The binder covered a mixed surface on the transposase for insertion sequence element IS200 from Salmonella typhi. Strands bearing histidines, acidic residues and hydrophobic side chains were accompanied by charged, tyrosine-containing loops and by a helix presenting isoleucine and leucine.

Target sequence: MGDEKSLAHTRWNCKYHIVFAPKYRRQAFYGEKRRAVGSILRKLCEWKNVRILEAECCADHIHMLLEIPPKMSVSSFMGYLKGKSSLMLYEQFGDLKFKYRNREFWCRGYYVDTVGKNTAKIQDYIKHQLEEDKMGEQLSIPYPGSPFTGRK

The starting minibinder, of 89 residues: MLDYMLDNAEKLAKRDKEEAFHYLMFIAKQLYRVLKDEKYKKELRNLMVAFYKKRDNLTLKDFKNFIKQLRRIAKEANVYDDFEKRMMQ

Co-folded model of the target and the binder:
Amino acid sequence: MGDEKSLAHTRWNCKYHIVFAPKYRRQAFYGEKRRAVGSILRKLCEWKNVRILEAECCADHIHMLLEIPPKMSVSSFMGYLKGKSSLMLYEQFGDLKFKYRNREFWCRGYYVDTVGKNTAKIQDYIKHQLEEDKMGEQLSIPYPGSPFTGRK
Amino acid sequence: MLDYMLDNAEKLAKRDKEEAFHYLMFIAKQLYRVLKDEKYKKELRNLMVAFYKKRDNLTLKDFKNFIKQLRRIAKEANVYDDFEKRMMQ
């Protein structure tokens, strides 16, 4: 990355607080699984040039502060992140028994809040968050030709 | 299940209010998805707007009140089991 891309990076400095959680099926983040989740999420972010600014893997949720390149929507990245991490966790931990037929380690949905860009109207922002399920429902059904096979 | 997550969020608010805020907004969004009664959906939406408006100045009392309202709505709307199903499939 040269200095020219550093200047372009300033224009691409979109930061997001993102919260998502595993399904509450005794797959809590303890020991080996907690460490593996952290490693997997870090690697998946790296592969998409998404920078982790802060991350917390709590027993019942993941909180991340991410810089996501503007060319990639948050919803597209989250579908990739949740889908791939689910597969990688099942491959690494055989006690999950089923190799990704449902591909649903994570509960549906996530919360996102933008950092450094103000939402013009808070009511509209919250309404949009709560209505985003139309798009999320579409993304949870596999598209023909989708690179994220088995996404929600 | 909801009560467990809300208890964790309250503990988190004592340590890291920003993380607790975002986690509670996530919980509220999940609760909203299982509500069927428009009265409670509207009430929850209004609570979320107010909580978000105050996000940079939230006190521990504000967190406790928001959590109390989430429990109240879930109990009154009788959606504890629906919330658990969403989180447990």

All structures and binding effects described here were computed rather than measured, and remain predictions however plausible. Each round edited the best design so far, called the parent. Edited positions always belong to the binder.

## Round 1: Position 55

With Arg55 to Lys, predicted binding stayed about level. The arginine, in binder helix 3, had only grazed target Asp113 and Ile122, whereas lysine formed a salt bridge with Asp113. Contacts lost elsewhere may have offset this gain, and the parent was kept.

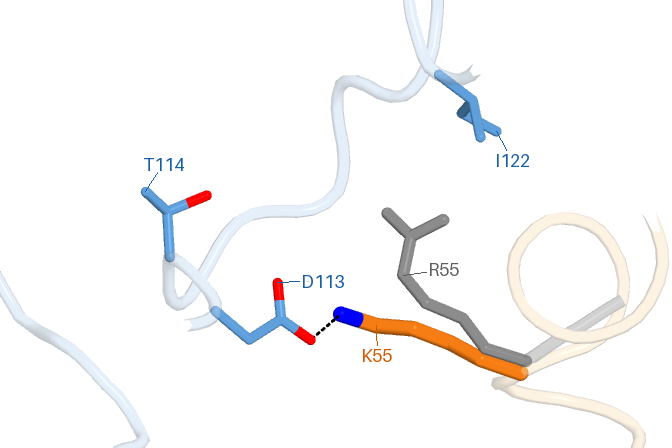
Arg55 to Lys, with the old side chain in gray, the new one in orange, and target Asp113, Thr114 and Ile122 in blue. These views use one predicted model apiece and draw its polar contacts as dashes; the text counts only contacts that most of the models share.

## Round 2: Position 29

Lys29 to Tyr was predicted to make a far looser binder. From helix 2, lysine had hydrogen-bonded to target Gln129 and the Tyr110 backbone while resting against Leu130. The variant could not be placed reliably; a rigid ring probably could not reproduce the flexible amine's bonds.

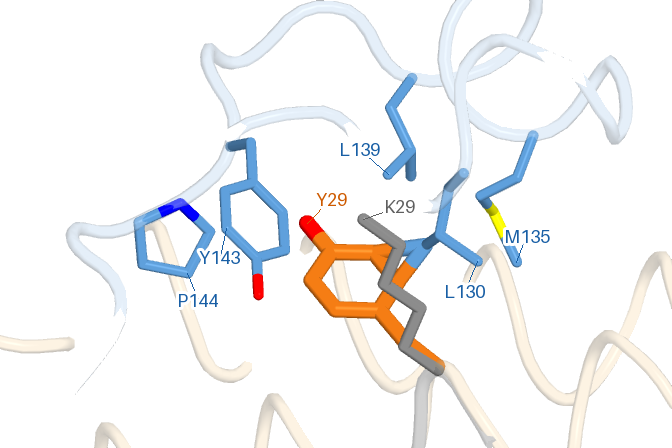
Lys29 to Tyr, with the parent overlaid on the new pose, near target Leu130, Met135 and Tyr143.

## Round 3: Positions 19 and 48

The binder bearing Glu19 to Leu and Met48 to Phe underperformed the parent in the prediction. Its pose shifted: position 19 lost a hydrogen bond to target His61, and position 48 left target Ile126 and Leu130. Either lost polarity or added bulk could have been responsible.

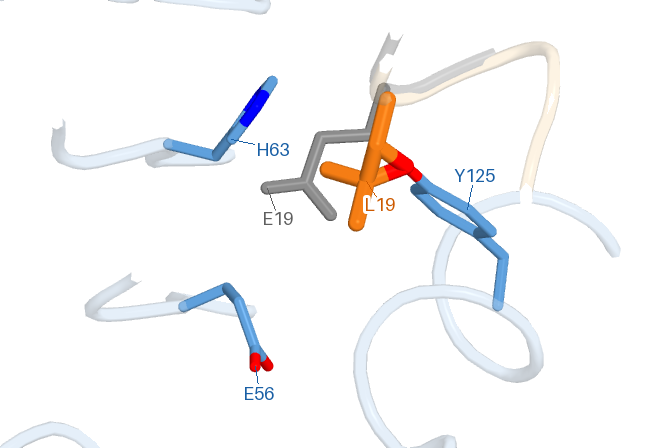
Glu19 to Leu, with the parent overlaid on the new pose, near target Glu56, His63 and Tyr125.

## Round 4: Positions 1, 29 and 87

For the variant combining Met1 to Ile, Lys29 to Thr and Met87 to Val, computed affinity fell sharply. No dependable pose emerged. Threonine was probably too short for the lysine's hydrogen bonds, although both methionines had contacted target Tyr24 and may also have mattered.

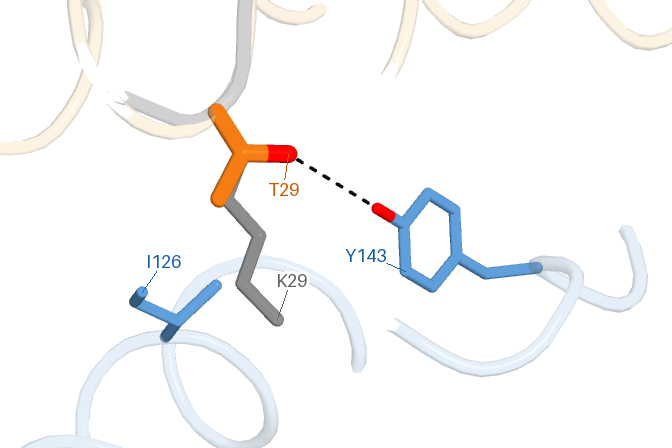
Lys29 to Thr, with the parent overlaid on the new pose, near target Ile126 and Tyr143.

## Round 5: Positions 5, 53 and 87

With Met5 to His, Lys53 to Phe and Met87 to Ile, predicted binding dropped steeply. The new placement was uncertain. Previously, Met5 had brushed target Asp60, Lys53 had met target Ile122, and Met87 had lain against target Cys107. As in round 4, a β-branched residue at 87 accompanied a large loss, but neither round isolated it.

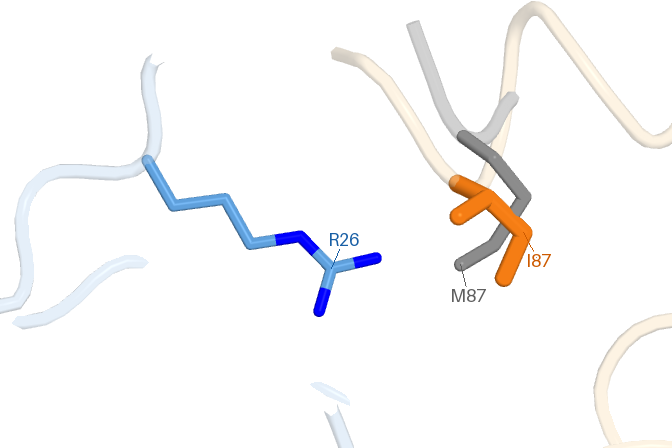
Met87 to Ile, with the parent overlaid on the new pose, near target Arg26.

## Round 6: Positions 8, 23 and 52

Asn8 to Tyr, Tyr23 to Asn and Tyr52 to Ile were predicted to loosen binding greatly. Asn8 and Tyr23 had hydrogen-bonded to target Asp60, and Tyr52 to target Asp113. Disturbing both acidic anchors together may explain why no credible complex was obtained.

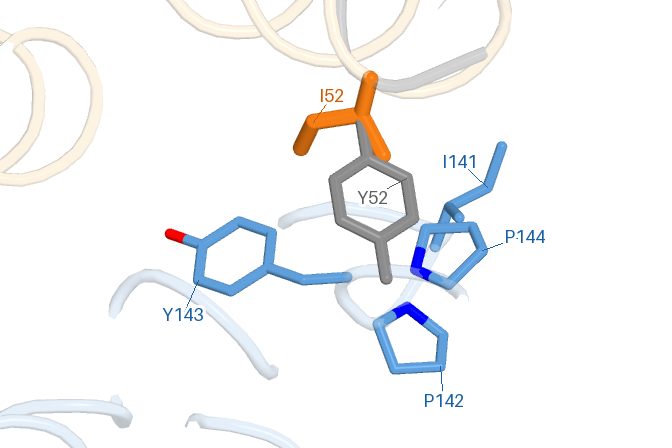
Tyr52 to Ile, with the parent overlaid on the new pose, near target Ile141, Pro142 and Tyr143.

## Round 7: Positions 23, 86 and 88

The binder bearing Tyr23 to Phe, Arg86 to Tyr and Met88 to Glu fell short of the parent in modelled binding. Glu88 gained a salt bridge with target Arg25, and Tyr86 removed a positive charge beside target Arg108. Phe23 kept its packing but lacked the hydroxyl that had bonded to target Asp60, a plausible though unisolated cause.

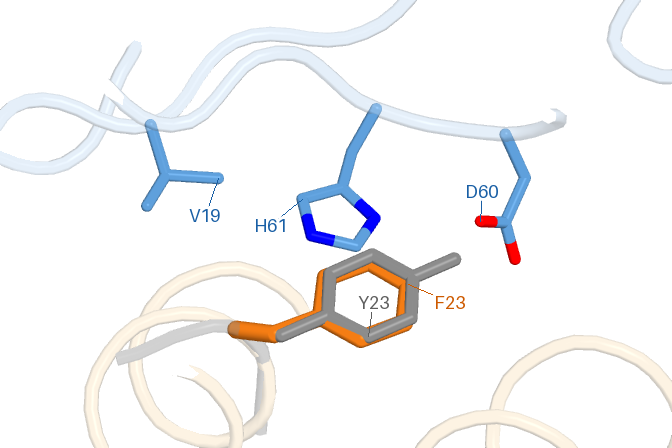
Tyr23 to Phe beside target Val19, Asp60 and His61.

## Round 8: Positions 33 and 48

For the Arg33 to Lys and Met48 to Arg variant, expected affinity decreased greatly. Its pose was unresolved. Arg33 had rested on target Asp133, and lysine preserved its charge, so the likelier problem was introducing a charge at 48, facing hydrophobic target Ile126 and Leu130.

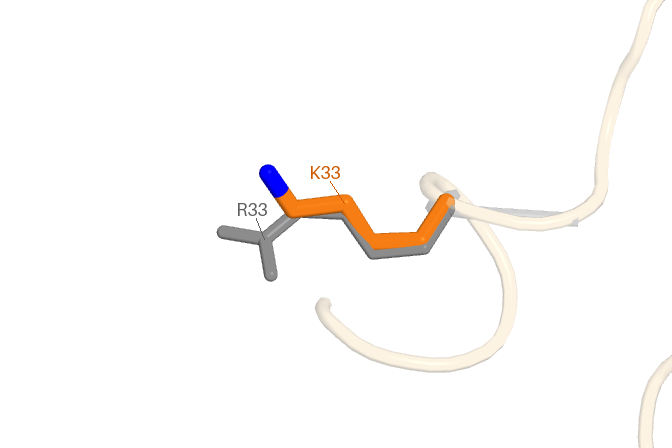
Arg33 to Lys, with the parent overlaid on the new pose.

## Round 9: Positions 4 and 5

With Tyr4 to Ile and Met5 to Lys, computed binding went far down. These helix 1 residues had, respectively, leaned on target Tyr24 and skimmed target Asp60. Such modest contacts did not explain the size of the loss, and the variant offered no trustworthy pose.

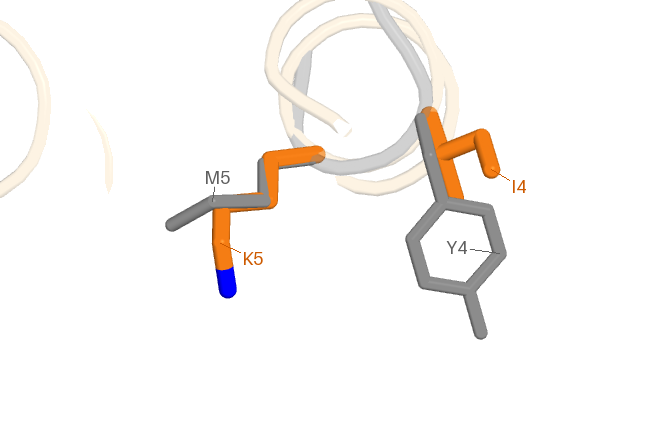
Tyr4 to Ile and Met5 to Lys, with the parent overlaid on the new pose.

## Round 10: Positions 33 and 86

Arg33 to Tyr and Arg86 to Gln were predicted to leave the binder neither appreciably tighter nor looser. Tyr33 hydrogen-bonded to target Asp133, and Gln86 removed the like charge near target Arg108. Hydrogen bonds to target His61 and Asp113 disappeared, perhaps cancelling these benefits. The starting design remained the parent.

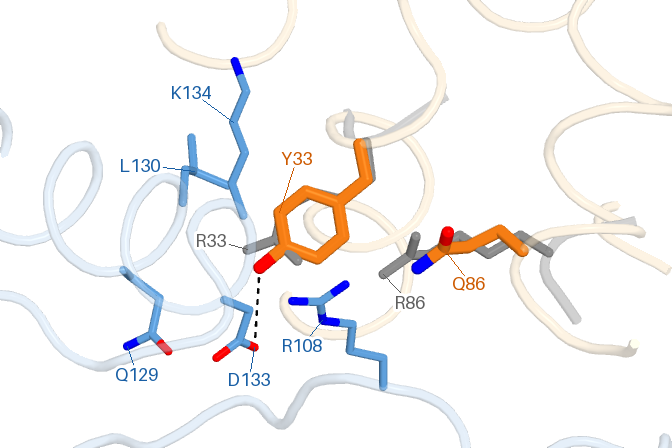
Arg33 to Tyr and Arg86 to Gln, with target Arg108, Leu130 and Asp133.

## Round 11: Position 88

The binder bearing Met88 to Glu alone outperformed the parent in predicted binding and replaced it. This loop residue exchanged packing against target Tyr24 for a salt bridge with target Arg25, suggesting a benefit from complementary charge. The loss in round 7 therefore probably involved the accompanying edits.

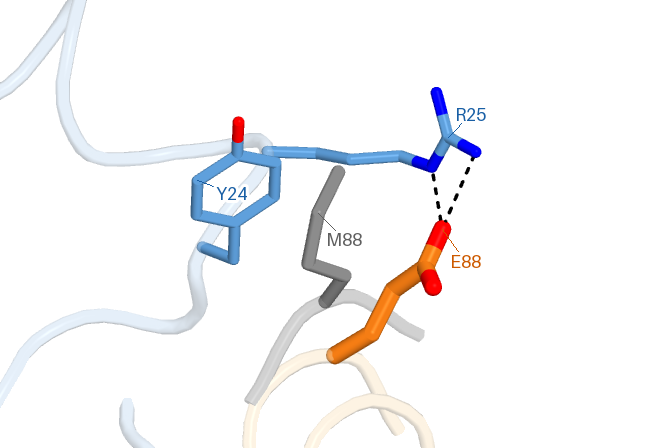
Met88 to Glu beside target Tyr24 and Arg25.

## Round 12: Position 1

The Met1 to Phe variant's computed affinity decreased, and it was set aside. Both side chains lay against target Tyr24, so the local contact gave no explanation. Elsewhere, binder Lys29 lost a hydrogen bond to target Gln129 and its packing against Leu130, which may have contributed.

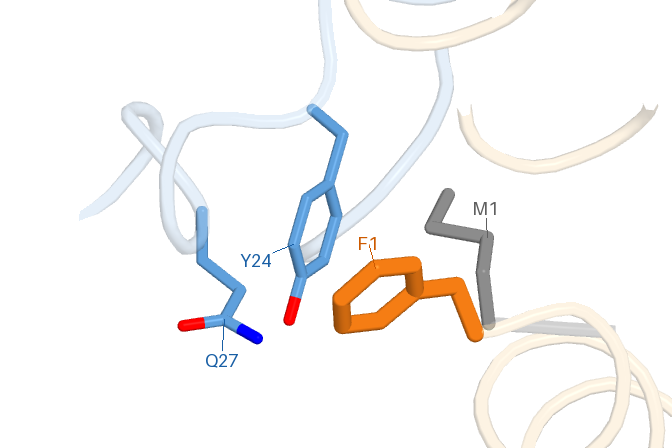
Met1 to Phe beside target Tyr24 and Gln27.

## Round 13: Positions 22 and 48

With His22 to Thr and Met48 to Leu, modelled binding went down, and the parent stood. Thr22 still touched target His17 and Tyr111 and hydrogen-bonded to His63, while Leu48 reached target Ile126. The cost may have been indirect, since binder Phe26 lost contact with target Phe20 and binder Lys29 lost a bond to target Gln129.

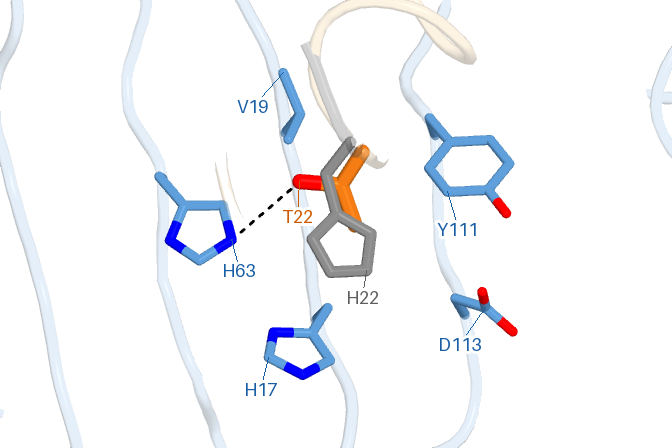
His22 to Thr among target His17, His63, Tyr111 and Asp113.

## Round 14: Positions 19 and 45

Glu19 to His and Arg45 to Phe were predicted to make a tighter binder, and both were carried forward. His19 replaced a carboxylate near acidic target Glu56 and hydrogen-bonded to that residue and to target His61. Arg45 had contacted only target Leu130, whereas Phe45 also spread across Gln123, Ile126 and Lys127 of the same helix. Both substitutions suited their surroundings, but their contributions were not separated.

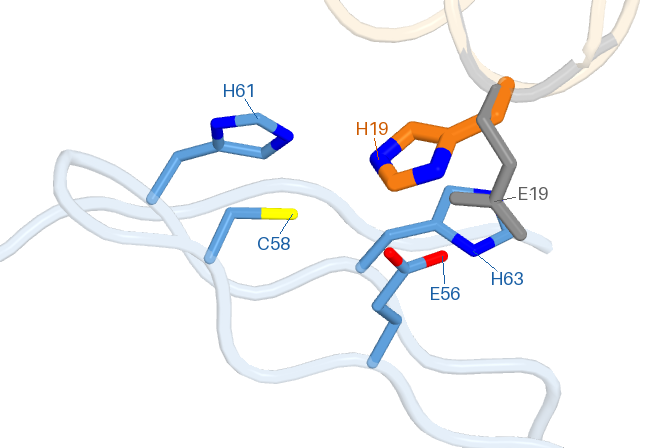
Glu19 to His among target Glu56, Cys58, His61 and His63.

## Round 15: Positions 18, 53 and 88

The binder bearing Glu18 to Val, Lys53 to Glu and Glu88 to Met performed like the parent in the prediction and was not adopted. Position 18 still grazed target His17, and position 53 still met target Ile122. Glu88 had only weak contact with target Arg25 in this parent, and Met88 gained a backbone hydrogen bond to target Lys23, perhaps explaining why reversal was tolerated.

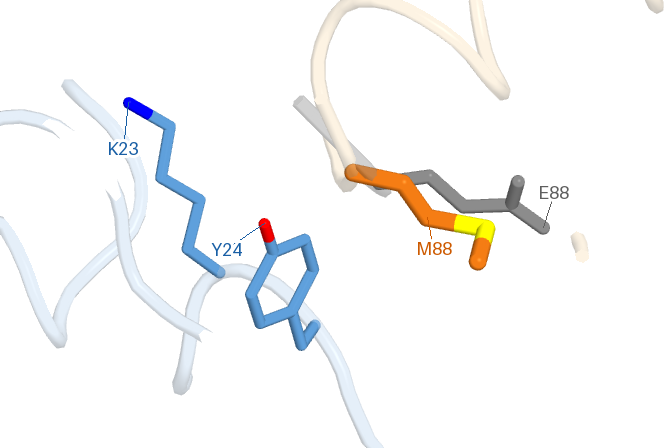
Glu88 to Met beside target Lys23 and Tyr24.

## Round 16: Positions 33, 52 and 55

For the variant combining Arg33 to Met, Tyr52 to His and Arg55 to Lys, predicted affinity increased, and all three edits were kept. Met33 settled against target Leu130 and Asp133. The smaller His52 retained the hydrogen bond to target Asp113, with which Lys55 formed a salt bridge. Because Lys55 alone had been neutral in round 1, the gain probably depended on its companions or the changed parent.

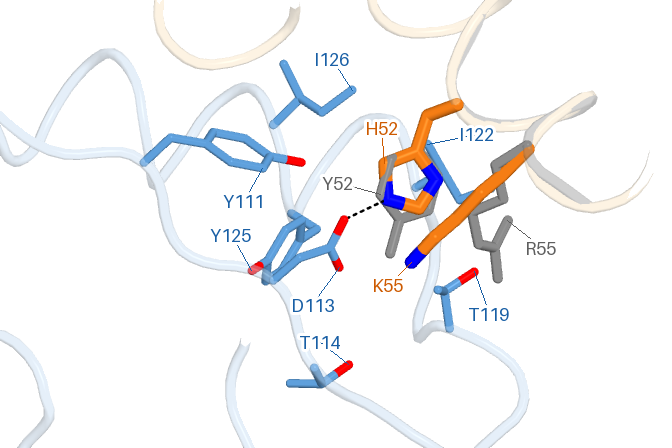
Tyr52 to His and Arg55 to Lys near target Asp113, Ile122, Tyr125 and Ile126.

## The resulting design and the target's preferences

The best design came from round 16 and was predicted to bind far better than the start, differing from it at His19, Met33, Phe45, His52, Lys55 and Glu88.

Final sequence: MLDYMLDNAEKLAKRDKEHAFHYLMFIAKQLYMVLKDEKYKKELFNLMVAFHKKKDNLTLKDFKNFIKQLRRIAKEANVYDDFEKRMEQ

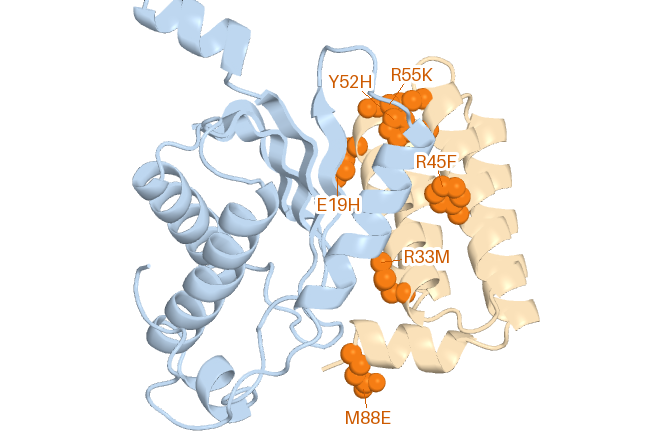
The final complex, with the target in pale blue, the binder in pale orange and side chains differing from the start as orange spheres.

The predictions favored an interface carried by binder helices 2 and 3. Acidic target residues were best met by hydrogen-bond donors or positive charge: binder His19 for Glu56, binder Asn8 and Tyr23 for Asp60, and binder His52 and Lys55 for Asp113. The target helix suited hydrophobic side chains at binder positions 33, 45, 48 and 49, alongside the long, flexible Lys29. Binder His22 and the unedited Phe26 covered the strands, while an acid at 88 offered a context-dependent benefit near target Arg25.

The predictions disfavored tyrosine at binder position 29 and phenylalanine at 1. With less certainty, because the edits came in groups, they also argued against charge or aromatic bulk at 48, threonine at 22 or 29, removing the hydroxyl at 23, β-branching at 87, and replacing Tyr4 and Met5 together.